# Side-chain edits in a minibinder against a bacterial DUF4288 protein

The starting design is a 78-residue minibinder modelled against a bacterial DUF4288 domain-containing protein. All structures and binding effects described here are computed predictions, not measurements.

Target sequence: MASYTVRMVVLWPSREDQKLKYLYEERITIWQAESMDEAIELAEEEAKEYAESEGFELLDLFQAYWMFNEPLTVEQGMEVFSLLRESDLEASVYLDTFFDTHHERQGVYEDKEDSEV

Starting binder: GPRFNIQGLVIVPPEPDEVEAAVARAADEAREALARREGLRARTLDVIDVEVIPLPKSPDGSEQLFLLLFAFEDNPNN

Computed backbone of the complex, before any changes:
Amino acid sequence: MASYTVRMVVLWPSREDQKLKYLYEERITIWQAESMDEAIELAEEEAKEYAESEGFELLDLFQAYWMFNEPLTVEQGMEVFSLLRESDLEASVYLDTFFDTHHERQGVYEDKEDSEV
Amino acid sequence: GPRFNIQGLVIVPPEPDEVEAAVARAADEAREALARREGLRARTLDVIDVEVIPLPKSPDGSEQLFLLLFAFEDNPNN
């Protein structure tokens, strides 16, 4: 049993005061799980339920991190970070521009050939 | 070499000039924790990426928490 965070990116429907073509949200949720793979599954399940409730689209990005120090209080699935960003970039370009998309679903990077920016 | 994503939650004192030192200490702690977990040697683990994400302040403003996202690469032949 360990703590993990999972970062995801979602695409919201356009909003009234939106100035650029797309509205993305970077979310980070925290989980206690037996493995990194379990944490990713839990985060994917939460994200899918949230998407059905809120009507946003999940992008193909789930990046998991093992927490080496435990916070004092953790609720299962707690959102610890949320950042909305407008962009004219389409989703695949947006993810490649702002996130390292190599092997992100496993939470372990292997030979990051394009990580030099 | 193989790469690892590891993260820490750090409580930083209210002094802004202490953030870099806190990040450096967290990186050393993360490296040691990762080496122990994976059965690796800390001296062969290189940090290759650091993201520092400030979280909302506590309601009384006494603590500033940061989410620190590290990527390490194991280079045992170096």

The binder's first strand pairs with the target's backbone at Trp66 and Phe68, while its helix covers those aromatic side chains. Its second strand reaches target Arg7 and Phe81, and its third meets target Ile28 and Tyr65. Each mutant is built on and compared with the running best, initially this design.

1. What does I6V + A26T do? Binder Ile6, on the first strand, contacts target Trp66 and Phe68; the helix's Ala26 grazes Phe68. The modelled interface improves, and both edits carry forward. Val6 keeps both contacts and Thr26 settles against Phe68, perhaps enclosing the ring more snugly.

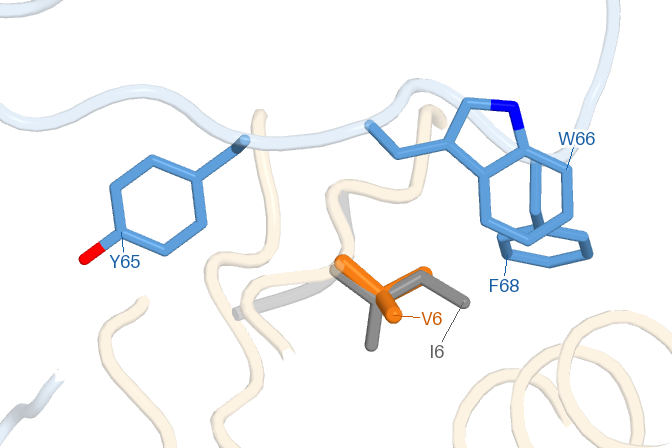
I6V beside target Tyr65, Trp66 and Phe68, with the old side chain gray, the new one orange and target residues blue. Each close-up shows one of several predicted models, with close polar atoms joined by dashes; the text counts only contacts that most of the models share.

2. How does R37K + L69E fare? Binder Arg37, on the helix, hydrogen-bonds to target Tyr4 and lies against Trp66; third-strand Leu69 contacts target Tyr65. Predicted affinity decreases. Glu69 gains a salt bridge to target Arg7 and a hydrogen bond to Tyr65, but Lys37 loses the Tyr4 bond and binder Asn5 loses its bonds to the target backbone. The losses seem to outweigh the gains.

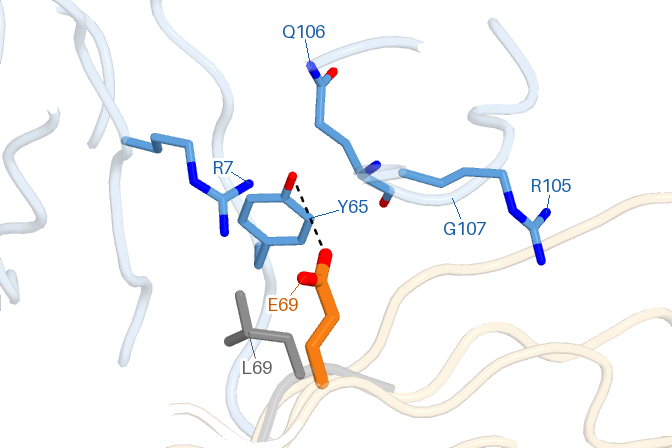
L69E near target Arg7 and Tyr65.

3. What about R37Y + E51R? Binder Arg37 bonds to target Tyr4, and second-strand Glu51 forms a salt bridge with target Arg7, near Glu26. The modelled interface deteriorates sharply, leaving no reliable binding pose. Both polar links are probably lost, and Arg51 would face another positive charge.

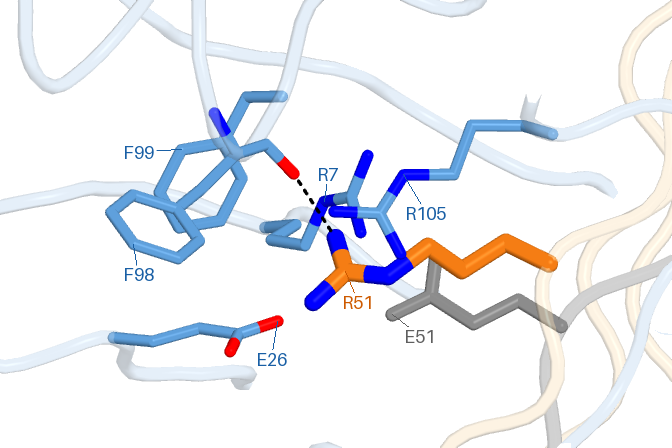
E51R near target Arg7 and Glu26.

4. What follows from G8N + A71H? Binder Gly8, on the first strand, brushes target Phe68 and Asn69; third-strand Ala71 has no consistent contact. Predicted affinity decreases greatly, and the binder cannot be placed confidently. Position 8 may lack room for a side chain, or His71 may disturb the fold.

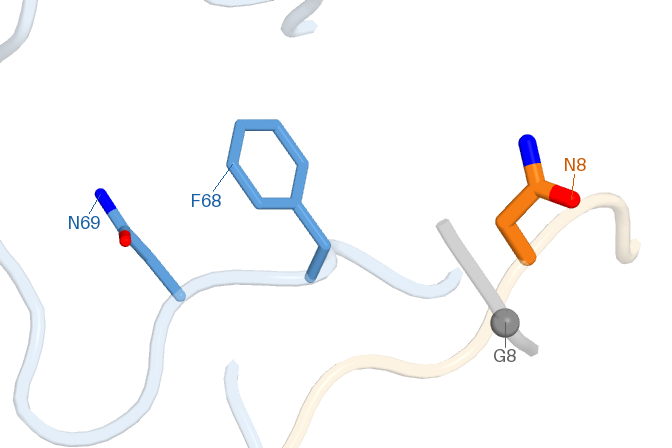
G8N beside target Phe68 and Asn69.

5. How does N5M + A33W compare? Binder Asn5 hydrogen-bonds to the target backbone at Ala64 and Trp66; the helix's Ala33 nestles against target Trp66 and Phe68. The modelled interface deteriorates severely, with no dependable pose. Methionine lacks asparagine's hydrogen-bonding amide, and tryptophan probably crowds the aromatic pair.

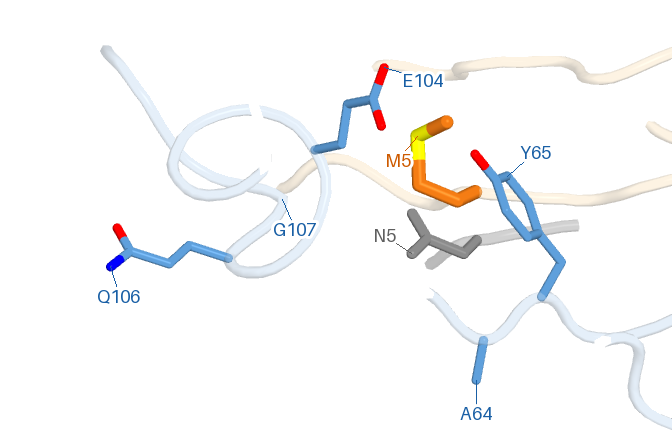
N5M near target Ala64 and Tyr65.

6. What happens with I53W + L55V? Binder Ile53, on the second strand, and Leu55, in the following loop, both contact target Phe81. Predicted affinity is essentially unchanged, so the first mutant remains the running best. Trp53 additionally reaches target Leu83, while Val55 only skims target Val80. Gain and loss may cancel.

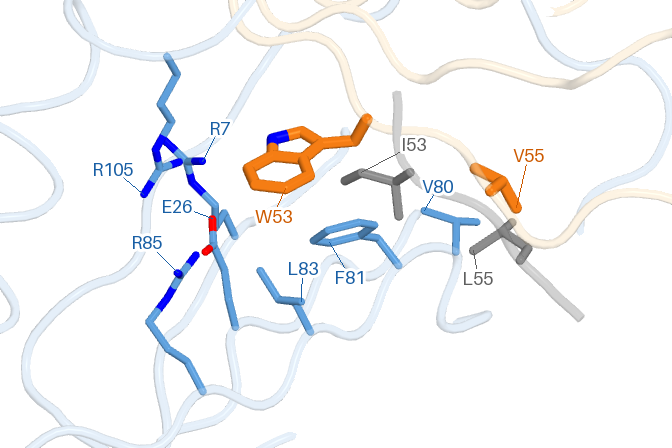
I53W + L55V near target Val80, Phe81 and Leu83.

7. What is the effect of I48W + L67A? Binder Ile48, on the second strand, contacts target Gln106; third-strand Leu67 meets target Ile28. The modelled interface holds about level, and neither edit is kept. Both positions lose steady contact, while binder Arg3 picks up target Tyr109. The lost contacts appear dispensable or compensated.

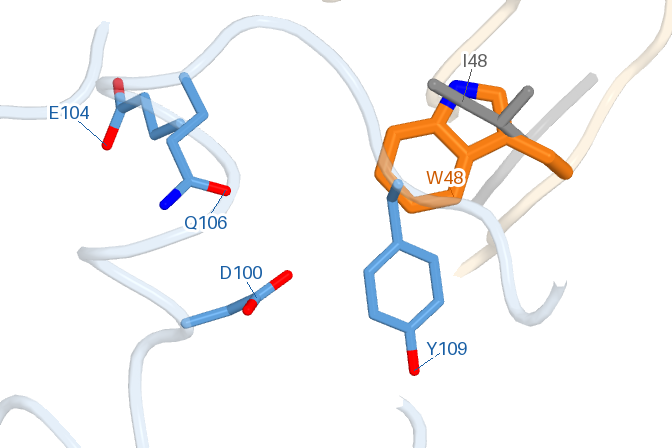
I48W near target Gln106 and Tyr109.

8. Where does N5H + L55D lead? Binder Asn5 bonds to the backbone of target Ala64, and binder Leu55 rests on target Phe81. Predicted affinity decreases steeply, and no convincing pose emerges. Histidine may not reproduce asparagine's bonding geometry, and aspartate would bring charge to a hydrophobic contact.

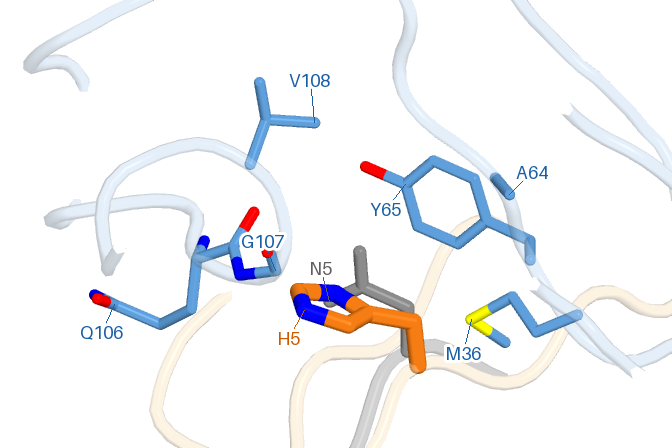
N5H, overlaid on the running best's pose, near target Ala64 and Tyr65.

9. What does G8P + L55G change? Binder Gly8 lightly touches target Phe68 and Asn69, while binder Leu55 contacts target Phe81. The modelled interface deteriorates greatly, leaving the placement uncertain. Proline could distort the pairing strand, and glycine offers Phe81 no side chain.

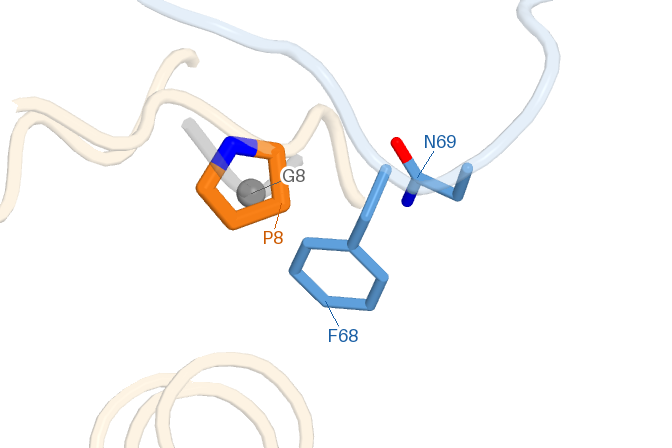
G8P beside target Phe68 and Asn69.

10. How does R3E + D49N turn out? The binder's first-strand Arg3 grazes target Glu104, Gln106 and Glu110; its second-strand Asp49 grazes target His102. Predicted affinity decreases sharply, without a trustworthy pose. Such faint contacts explain little, although the target's glutamates might repel Glu3.

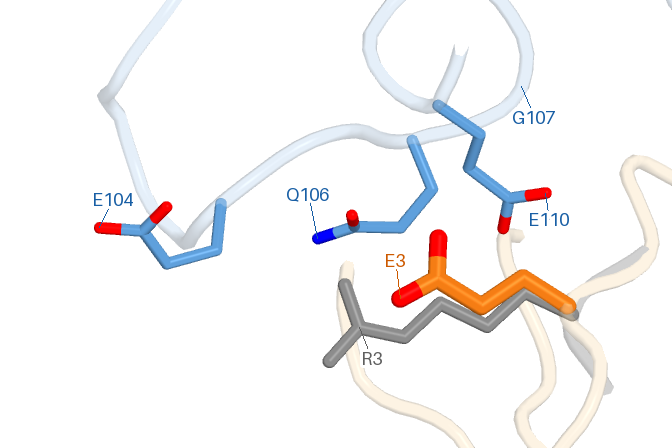
R3E, overlaid on the running best's pose, near target Glu104, Gln106 and Glu110.

11. What comes of V6W + G8Y? Binder Val6 sits against target Trp66 and Phe68, and binder Gly8 brushes Phe68 and Asn69. The modelled interface deteriorates drastically, and no pose is reliable. Two large rings probably obstruct the close approach that strand pairing needs.

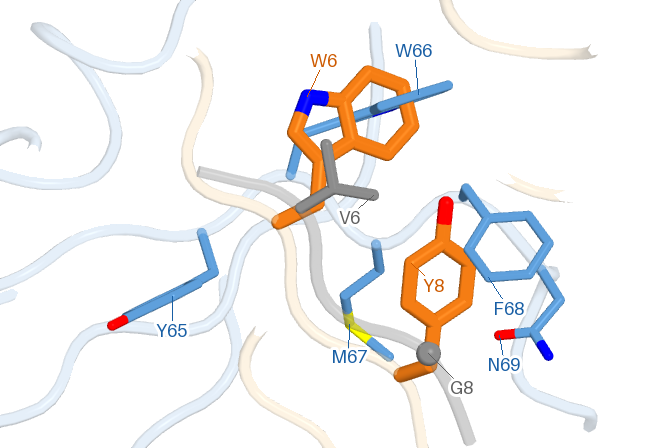
V6W + G8Y, overlaid on the running best's pose, beside target Trp66, Phe68 and Asn69.

12. What about Q7R + R37E? Binder Gln7, in the pairing strand, hydrogen-bonds to target Thr5 and contacts Tyr65 and Met67; binder Arg37 bonds to target Tyr4. There is a large decrease in predicted affinity, with no clear pose. The new arginine may be crowded or repelled by the target's own Arg7, and the shorter glutamate may miss Tyr4.

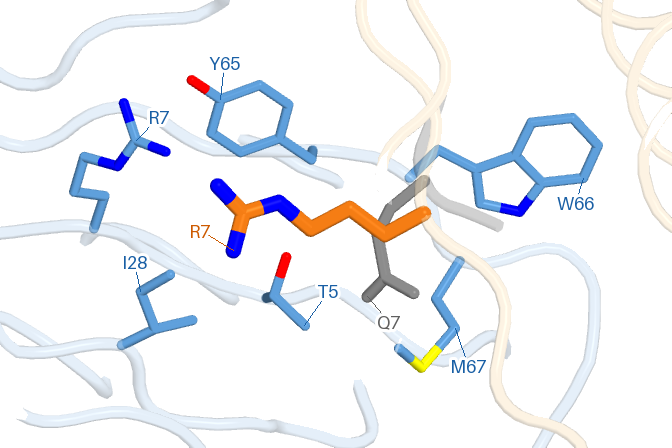
Q7R near target Thr5, Arg7, Tyr65 and Met67.

13. How does P54Y + F70L fare? The binder's second-strand Pro54 skims target Phe81, and its third-strand Phe70 skims target Tyr65. Predicted affinity increases, making this mutant the running best. Both new residues remain marginal, and contacts elsewhere with target Met67 and Ile28 lapse, so the contacts do not explain the gain.

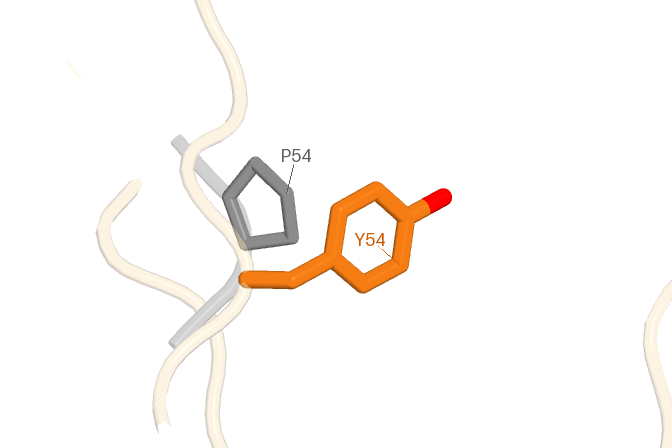
P54Y, with no target residue close enough to draw.

14. What happens with Q7A + L9F? Binder Gln7 bonds to target Thr5 and contacts Tyr65; Leu9, on the same binder strand, makes a backbone hydrogen bond to target Asn69. The modelled interface improves greatly, and both edits carry forward. The backbone bonds persist, Phe9 lies against target Ile30, Met67 and Pro71, and binder Leu67 reaches target Thr5 and Ile28. The ring likely fills a hydrophobic patch while alanine permits a closer fit, though neither edit is tested alone.

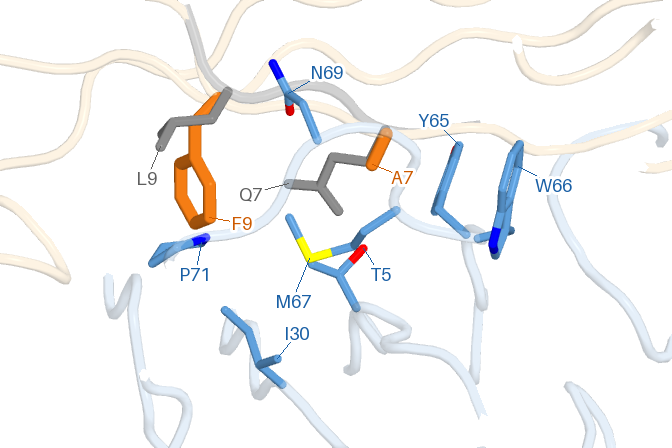
Q7A + L9F near target Thr5, Ile30, Tyr65, Met67 and Pro71.

15. What does G8L + A33I do? Binder Gly8 grazes target Phe68 and Asn69, and binder Ala33 contacts target Trp66 and Phe68. Predicted affinity decreases greatly. Leu8 gains fuller contact with Phe68 and Asn69, but binder Ile33 and Leu34 lose Trp66, and binder Thr26 and Glu29 lose Phe68. The added bulk seems to lever the helix away.

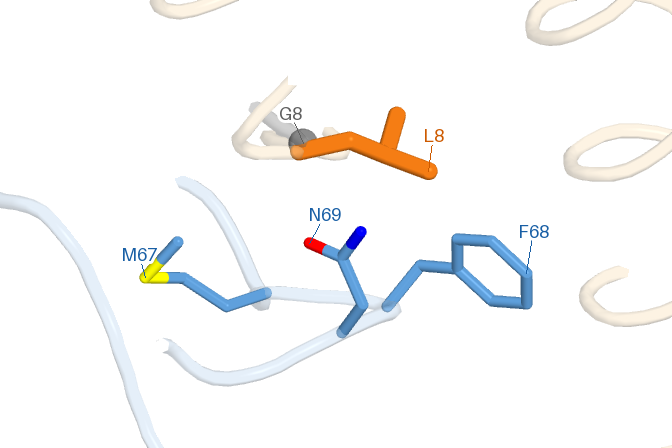
G8L beside target Met67, Phe68 and Asn69.

16. How does P59M + L69Y compare? Binder Pro59, in a loop, has no lasting target contact; binder Leu69 rests on target Tyr65. Predicted affinity stays about the same, and the running best stands. Met59 remains uninvolved, while Tyr69 hydrogen-bonds to target Thr5 and contacts Arg7, Ile28 and Tyr65. Why these extra contacts bring no gain is unclear.

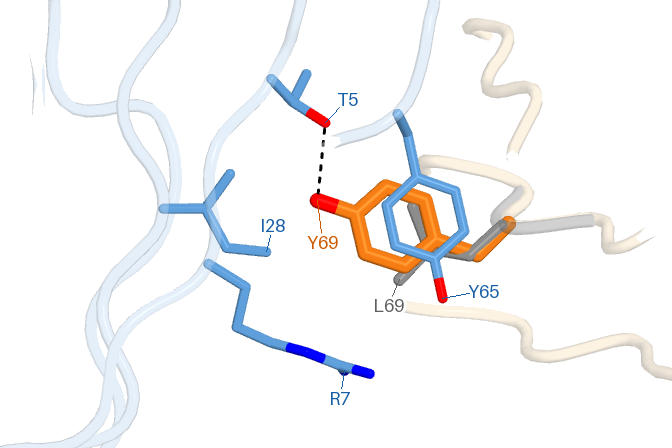
L69Y near target Thr5, Arg7, Ile28 and Tyr65.

The overall best is mutant 14, carrying I6V + Q7A + L9F + A26T + P54Y + F70L. Its interface is confidently modelled and greatly improved over the start.

Final binder: GPRFNVAGFVIVPPEPDEVEAAVARTADEAREALARREGLRARTLDVIDVEVIYLPKSPDGSEQLFLLLLAFEDNPNN

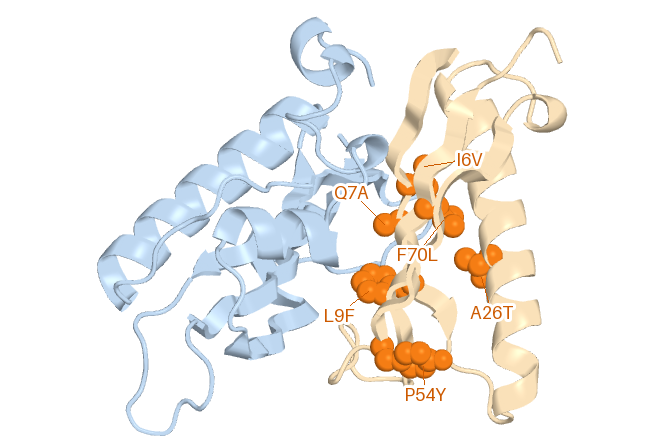
The final complex, with the target pale blue, the binder pale orange and side chains that differ from the start as orange spheres.

What does this target want from a binder? The predictions favor a strand paired with the target's backbone at Trp66 and Phe68. Along it, they favor binder Asn5 for hydrogen bonding, compact Val6, Ala7 and Gly8, and aromatic Phe9 against target Ile30, Met67 and Pro71. On the binder's helix, small residues at 26, 30 and 33 accommodate the target's aromatic pair, while Arg37 reaches target Tyr4. Acidic binder Glu51 complements target Arg7, and hydrophobic residues at binder positions 53 and 55 suit the area around target Phe81. Binder positions 48, 59 and 67 appear tolerant, and 69 accepts leucine or tyrosine.

The predictions disfavor replacing binder Asn5, Gly8 or Arg37, adding bulk at 6 or 33, reversing the charge at 3 or 51, and introducing charge at 7, 55 or 69. Because every mutant pairs two edits, these preferences for individual positions remain inferences.